Fitting a minibinder to a cupin domain

The surface covered here belongs to a cupin domain-containing protein from Luteitalea sp. It combines several beta strands with neighboring loops, including a long stretch near the C-terminus, and offers both polar and hydrophobic side chains. The binder is a helical miniprotein of 76 residues. All structures and binding effects below are computed estimates, not measurements.

Target sequence: MTIIEPYRQFADARGRMLGVINQGQWEEINFVETAAGQVRGGHFHRETRELFLIISGDIRVRIARDGVESQHDFGPGSVFVIEPGEAHWFESLTPCTWINVLSKRIDQASPDIVPVSAAPAA

Starting binder: SFRSPAERRAAIERLFREYPEMRRLYERSGEGGDRAEQLRAVLEYFERFFKENPGSEYIEAAKAAYQEMLNHYDLV

Predicted structure:
């Protein structure tokens, strides 16, 4: 997993601006709202990268790859990329809103989704 | 590809009458149990369905039913 520093950020009396991503190729964008205590994910992608922008709430992300596990807590304004082969789970510690962007769209005949059996232990 | 939610639902119901195993997968997608195994069963079924039935009159309904089932398992 790669944590992304916004390529542009500044604020003035009008408000603020975050430049989230200005490189790569992206084919799908989702706006997602998740209630507190709910978990999403439980899979990895063979070829698809996912970029996440956390808009509101606190989220716990668990990653597993090749027997290596990690856990990360993120809040509003956080940007991160899930790489191909990284099994991932997203636990909403509060009500959460995020945007995620995929490098490849989900193909209906052959979706790039590989399910895994259980989340890593906390 | 559908003009309304009612038209989409009717098309899926016709599909399920022709393919009762697909209906069983749909009904299971909302039940408890092994979520990874349920998802594997859905993925394997539809991969085979599309490979074996490329010209089926049910193709658009099958794509719609597949997406509905996948929404239960999160694609993020």
């Amino acid at each position: 997993m790669t944590i992304i520093e916004p390529y542009r950020q500044f604020a003035d009396a009008r408000g603020r601006m975050l430049g989230v991503i200005n490189q790569g190729q992206w084919e799908e964008i989702n706006f997602v709202e998740t209630a507190a205590g709910q978990v999403r994910g439980g899979h990895f992608h063979r070829e698809t990268r996912e970029l996440f922008l956390i808009i509101s709430g606190d989220i716990r992300v668990r990653i597993a790859r090749d027997g290596v596990e990690s856990q990360h807590d993120f809040g509003p304004g956080s940007v991160f990329v899930i790489e191909p082969g990284e099994a991932h789970w997203f636990e909403s510690l509060t009500p959460c809103t995020w945007i995620n962007v995929l490098s490849k769209r989900i193909d209906q005949a052959s979706p790039d989704i590989v399910p895994v059996s259980a989340a890593p232990a906390a | 590809s559908f003009r309304s939610p009612a038209e989409r639902r009717a098309a899926i119901e016709r599909l399920f009458r022709e393919y009762p195993e697909m209906r069983r997968l749909y009904e299971r997608s909302g039940e408890g149990g092994d979520r990874a195994e349920q998802l594997r069963a859905v993925l394997e079924y539809f991969e085979r369905f599309f490979k074996e039935n490329p010209g089926s009159e049910y193709i658009e309904a099958a794509k719609a039913a597949y997406q509905e089932m996948l929404n239960h398992y999160d694609l993020v």

Each variant is made from the best design so far, called the reference, and compared with it. All substitutions are in the binder.

The first variant combines p.Gln67Trp and p.Val76Trp. Gln67, in helix 4, grazes target Gln108, while the terminal Val76 rests against target Phe90 and Asn100 and makes backbone hydrogen bonds to His43 and His88. The pair is computed to be favorable and becomes the reference. Trp67 packs against target Gln108, and Trp76 keeps the valine's contacts while adding target Val32, Arg40, Phe52, Trp98 and Leu102. The terminal indole probably fills space that valine leaves empty, though either substitution could contribute.

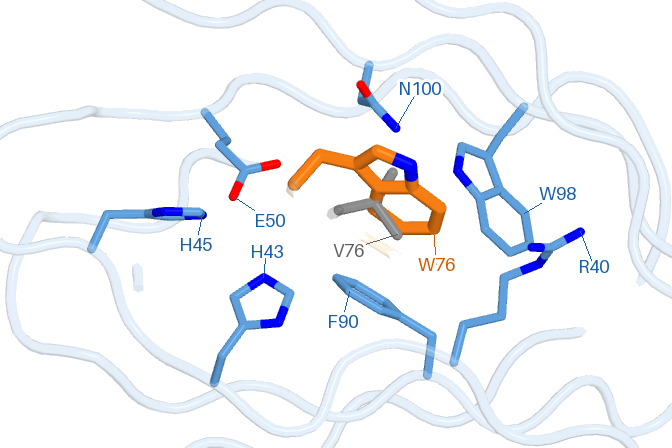
The p.Val76Trp substitution, old side chain gray and new one orange, with target residues including Arg40, Phe90, Trp98 and Asn100 in blue. Throughout, dashed lines are the polar contacts of just the one model drawn; the text goes by what most predictions agree on, which may be fewer bonds.

Next come p.Arg40Ile, p.Tyr66Phe and p.Leu75Phe. Binder Arg40, in helix 3, lies against target Pro115 and hydrogen-bonds to its backbone. Tyr66 in helix 4 touches target Ala109 and Pro111, and Leu75 in the tail touches target Ile106 and Ile113. The set is predicted to destabilize the complex strongly, leaving no reliable binding geometry. Losing the arginine's hydrogen bond is one possible cause.

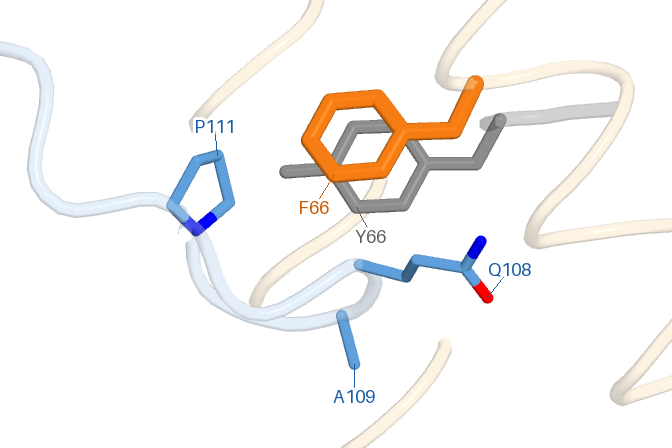
The p.Tyr66Phe site with target Gln108, Ala109 and Pro111.

The substitutions p.Ala36Val and p.Lys63Tyr alter a helix 3 alanine that skims target Gly42, Pro115 and Val116, and a helix 4 lysine with no steady partner. The result is computed to be neutral, so the reference stays. Val36 still makes only glancing contact, and Tyr63 meets target Ala109, apparently burying too little surface to matter.

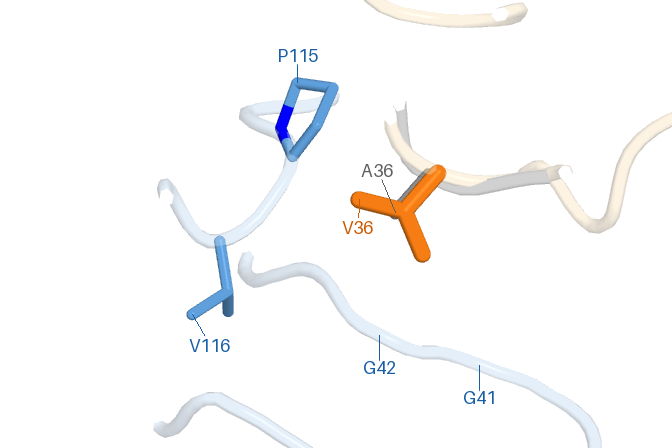
A view of p.Ala36Val beside target Gly41, Gly42, Pro115 and Val116.

In helix 3, p.Arg40Val and p.Leu43Glu replace the arginine bonded to target Pro115 and a leucine covering target Ile113 and Pro115. Together they are computed to be highly unfavorable, and the binder cannot be placed with confidence. Valine lacks a hydrogen-bonding side chain, and glutamate would bring charge to a hydrophobic patch.

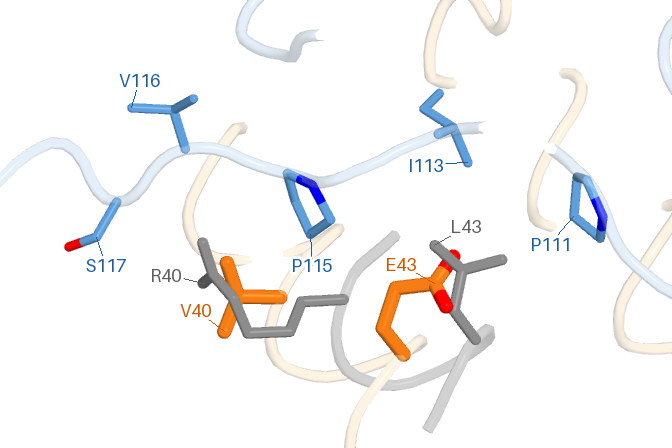
The p.Arg40Val and p.Leu43Glu sites with target Pro111, Ile113 and Pro115.

Another variant pairs p.Leu70Thr with p.Asp74Leu. Leu70, in helix 4, brushes target Gln108. Asp74, in the tail, forms a salt bridge with target Arg40 and hydrogen bonds with Gly41 and His43. A large destabilization is predicted, with no dependable pose. Leucine cannot replace the carboxylate's polar interactions, which may explain it.

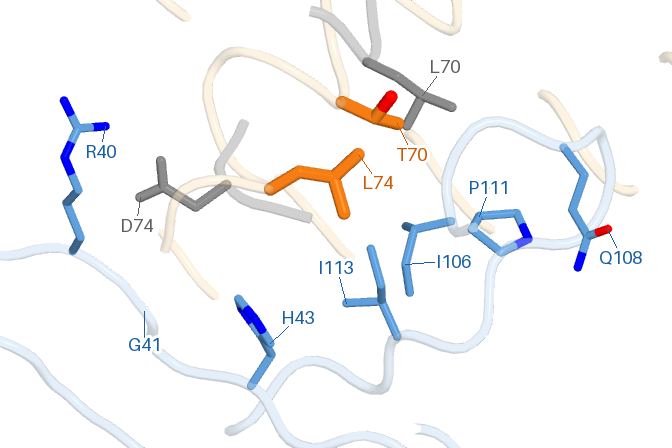
Substitutions p.Asp74Leu and p.Leu70Thr with target Arg40, Gly41, His43 and Gln108.

With p.Asp74Asn and p.Leu75Glu, the same aspartate changes alongside the leucine that contacts target Ile106 and Ile113. This is computed to be very unfavorable, and the binder's position becomes uncertain. Asparagine keeps aspartate's shape without its charge, while glutamate probably suits the two isoleucines poorly.

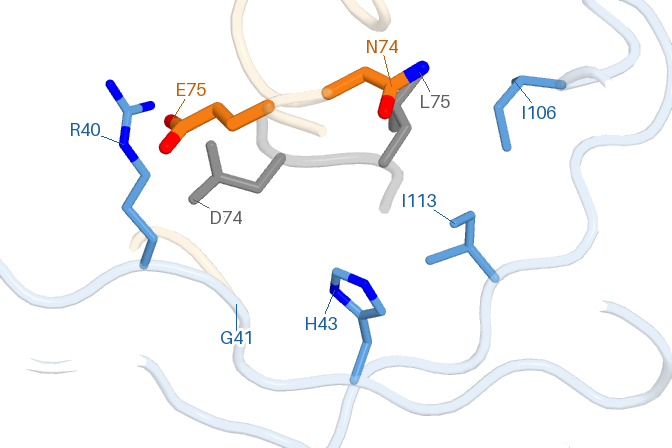
Substitutions p.Asp74Asn and p.Leu75Glu, overlaid on the reference pose, with target Arg40, His43, Ile106 and Ile113.

The trio p.Leu43Tyr, p.Tyr66Glu and p.Leu75Trp changes residues that between them cover target Ile106, Ala109, Pro111, Ile113 and Pro115. It is predicted to destabilize the complex greatly. No trustworthy arrangement emerges, perhaps because two bulkier rings and a new charge fit badly against this nonpolar stretch.

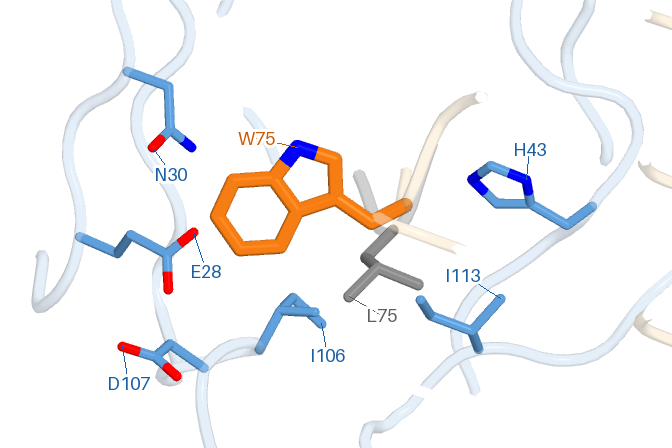
The p.Leu75Trp site with target His43, Ile106 and Ile113.

In p.Leu39Phe, p.Arg40Tyr and p.Asp74Ala, two helix 3 residues touching target Pro115 change along with the salt-bridging aspartate. The combination is computed to be strongly unfavorable and yields no clear binding mode. Removing polar anchors at two separate sites is a plausible reason.

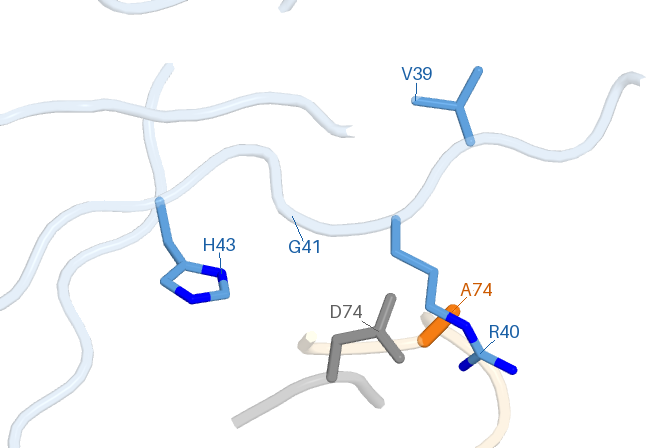
A view of p.Asp74Ala with target Val39, Arg40, Gly41 and His43.

The next variant carries p.Leu39Phe, p.Leu70Gln and p.Leu75Phe. These leucines respectively touch target Pro115, graze Gln108, and contact Ile106 and Ile113. The change is computed to be unfavorable. Phe39 adds target Ile113, Gln70 makes only light contacts, and Phe75 trades target Ile106 for Pro111. Despite extra packing elsewhere, binder Asp74 and Trp76 lose their backbone hydrogen bonds to target His43, suggesting a displaced tail.

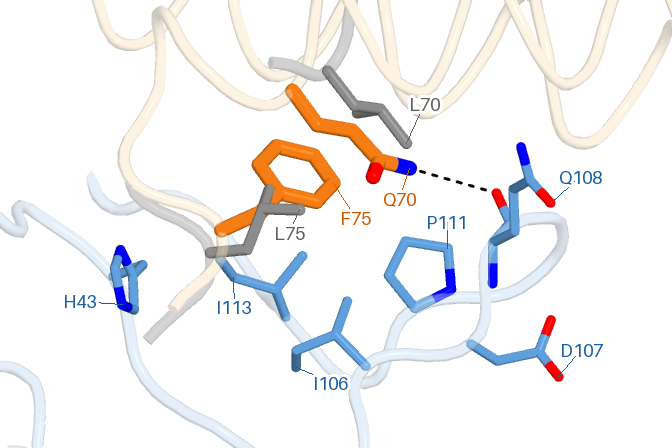
Substitutions p.Leu75Phe and p.Leu70Gln with target Ile106, Gln108, Pro111 and Ile113.

Then come p.Glu47Pro, p.Tyr66His and p.Leu75Ile. Glu47, in helix 3, has no lasting target contact, Tyr66 lies on target Ala109 and Pro111, and Leu75 on target Ile106 and Ile113. This variant is predicted to stabilize the complex greatly and becomes the reference. His66 hydrogen-bonds to target Gln108, as does the backbone of binder Lys63. Ile75 keeps both isoleucine contacts and joins binder Leu43 and Leu70 against target Pro111, although binder Trp76 loses its bonds to target His43 and His88. A closer fit along the target loop may explain the gain, but no single substitution can be credited.

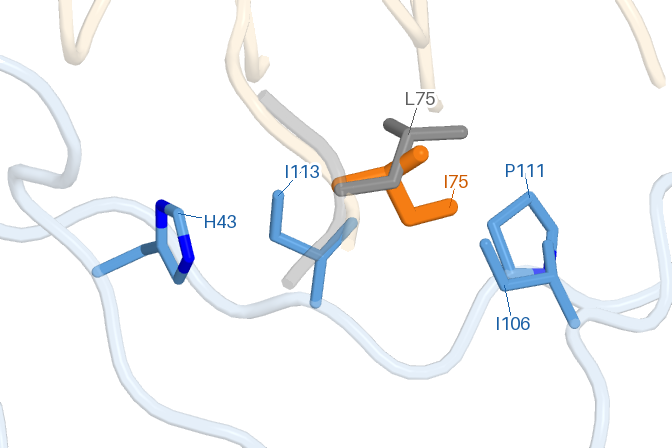
The p.Leu75Ile site with target His43, Ile106, Pro111 and Ile113.

The pair p.Tyr73Glu and p.Trp76Glu replaces two aromatics. Tyr73, in helix 4, skims target Gly41, His43 and Ile113. Trp76 now sits against target Val32, Arg40 and Ile106, with a backbone hydrogen bond to Asn100. The exchange is computed to be highly unfavorable, with no credible docking. Glutamate probably cannot stand in for the indole's broad packing surface.

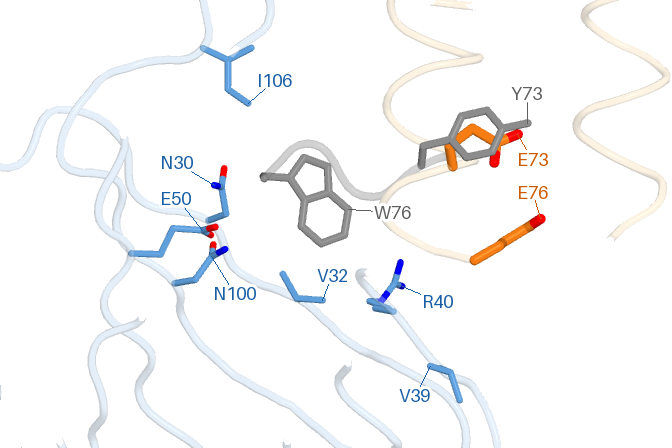
Substitutions p.Trp76Glu and p.Tyr73Glu, overlaid on the reference pose, with target Val32, Arg40, Asn100 and Ile106.

In the tail, p.Asp74Glu and p.Ile75Tyr alter the partner of target Arg40 and the isoleucine touching target Ile106, Pro111 and Ile113. They are predicted to destabilize the complex severely. Glu74 only grazes target Gly41 and His43, Tyr75 only the latter, and Trp76 loses its bond to target Asn100. Keeping the charge seems insufficient when both side chains grow.

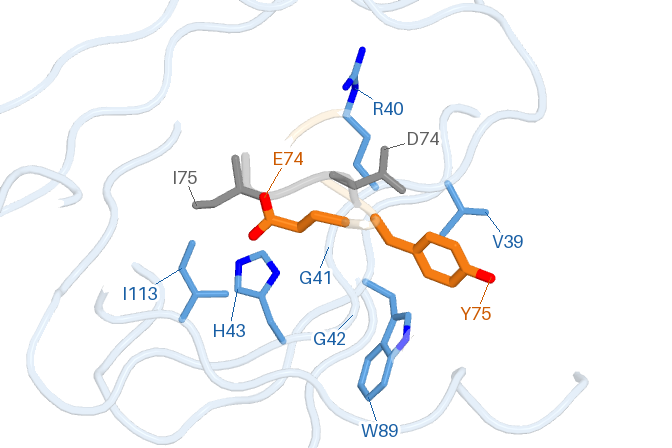
Substitutions p.Asp74Glu and p.Ile75Tyr, with the reference binder overlaid on the variant's pose, near target Arg40, His43 and Ile113.

Another pairing is p.Leu39Phe with p.Ile75Phe. Leu39 now covers target Ile113 and Pro115, while Ile75 spans target Ile106, Pro111 and Ile113. The outcome is computed to be very unfavorable. Phe39 keeps the leucine's partners, but Phe75 retains only target Ile106, and Trp76 loses target Asn100 and Ile106. This hints at a poor fit for the ring at position 75.

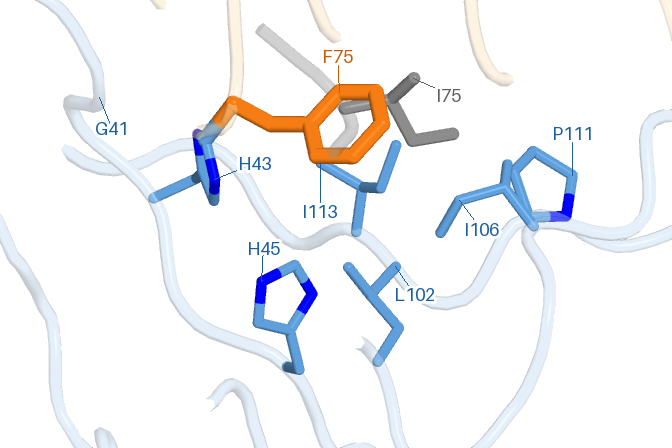
A view of p.Ile75Phe with target His43, Ile106, Pro111 and Ile113.

The set p.Leu39Phe, p.Lys63Thr and p.His66Thr changes that same leucine and two residues hydrogen-bonded to target Gln108. It is predicted to destabilize the complex. Phe39 keeps the existing contacts and Thr63 bonds to target Gln108, but Thr66 merely packs there. Binder Trp67 also loses its hydrogen bond to that glutamine, and Asp74 its salt bridge, losses that may outweigh new packing elsewhere.

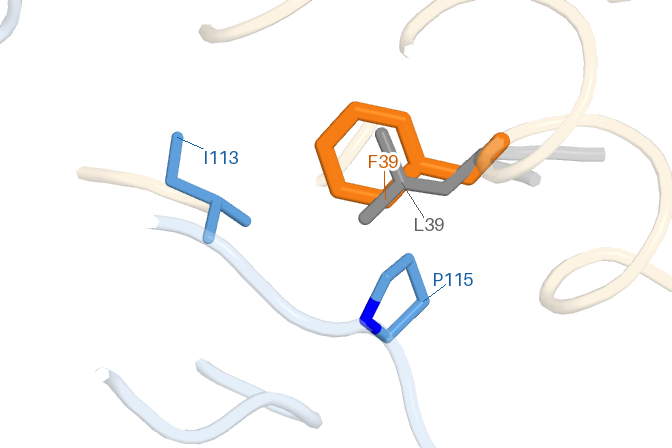
The p.Leu39Phe site with target Ile113 and Pro115.

With p.Ala36Met and p.Asp74Leu, an alanine resting on target Val116 changes together with the aspartate paired to target Arg40. This is computed to be strongly unfavorable, leaving the binder without a settled position. The missing carboxylate is again a likely cause, though methionine's bulk may contribute.

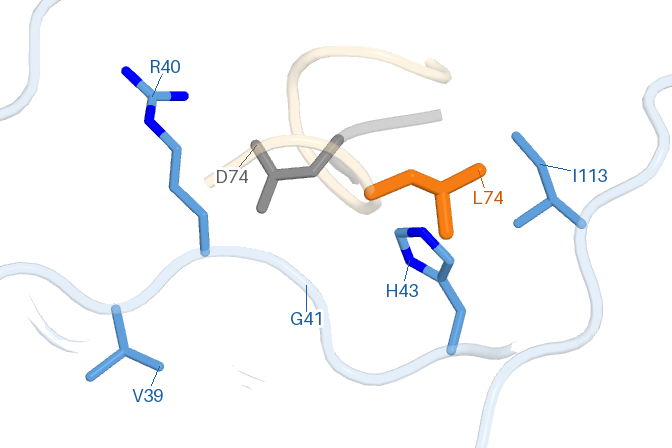
A view of p.Asp74Leu with target Arg40, Gly41 and His43.

The substitutions p.Leu70Ile and p.Ile75Phe replace two residues that share target Pro111. A large destabilization of the complex is predicted. The pose is too uncertain for contacts to explain it, but the direction matches the other variants carrying Phe75.

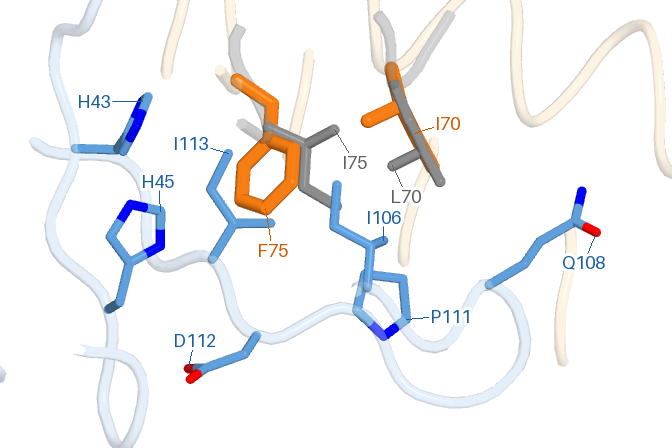
Substitutions p.Ile75Phe and p.Leu70Ile, overlaid on the reference pose, with target Ile106, Pro111 and Ile113.

In helix 4, p.Lys63Leu and p.Leu70Tyr change the lysine whose backbone bonds to target Gln108 and the leucine on target Pro111. The pair is computed to be highly unfavorable. Leu63 packs against target Gln108 and Tyr70 against Ile106, while binder His66 and Trp67 lose their hydrogen bonds to the glutamine. The larger tyrosine may shift the helix against the loop.

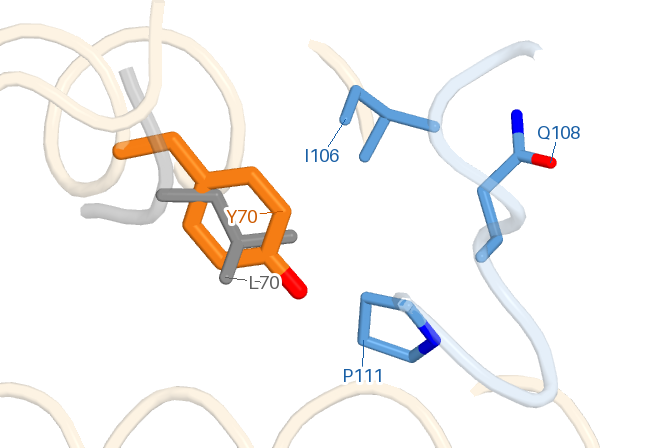
The p.Leu70Tyr site with target Ile106, Gln108 and Pro111.

The best design overall carries p.Glu47Pro, p.Tyr66His, p.Gln67Trp, p.Leu75Ile and p.Val76Trp. It is predicted to form a much more stable complex than the starting binder, and its interface is modelled with confidence.

Final binder: SFRSPAERRAAIERLFREYPEMRRLYERSGEGGDRAEQLRAVLEYFPRFFKENPGSEYIEAAKAAHWEMLNHYDIW

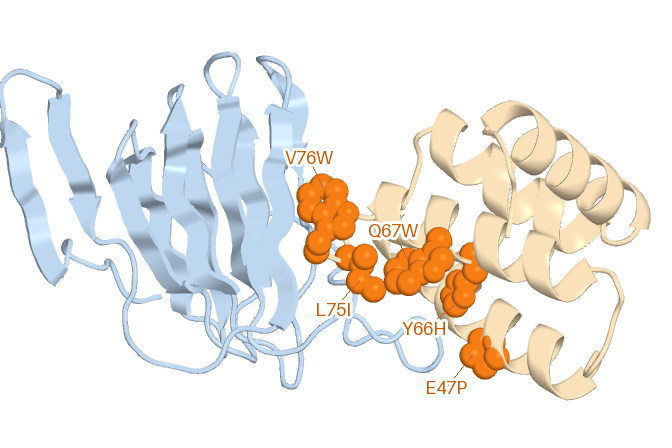
The whole final complex, with the target pale blue, the binder pale orange and side chains that differ from the start as orange spheres.

Against this target, the predictions favor a binder tail with three distinct side chains: a short acid at 74 for target Arg40 and Gly41, a branched aliphatic at 75 for target Ile106, Pro111 and Ile113, and a large aromatic at 76 for target Val32, Arg40 and Ile106. In helix 4, they favor His66 and Trp67, rings that both pack against and hydrogen-bond to target Gln108, with Leu70 on target Pro111. In helix 3, binder Leu39, Arg40 and Leu43 supply aliphatic surface for target Pro111, Ile113 and Pro115.

The predictions argue against replacing binder Asp74, even with glutamate or asparagine, against aromatics at 39, 70 or 75, and against acids at 43, 75 or 76. Because every variant changes several residues, these preferences are inferred from combinations, and the best supported are the recurring ones: keep aspartate at 74 and keep position 75 aliphatic.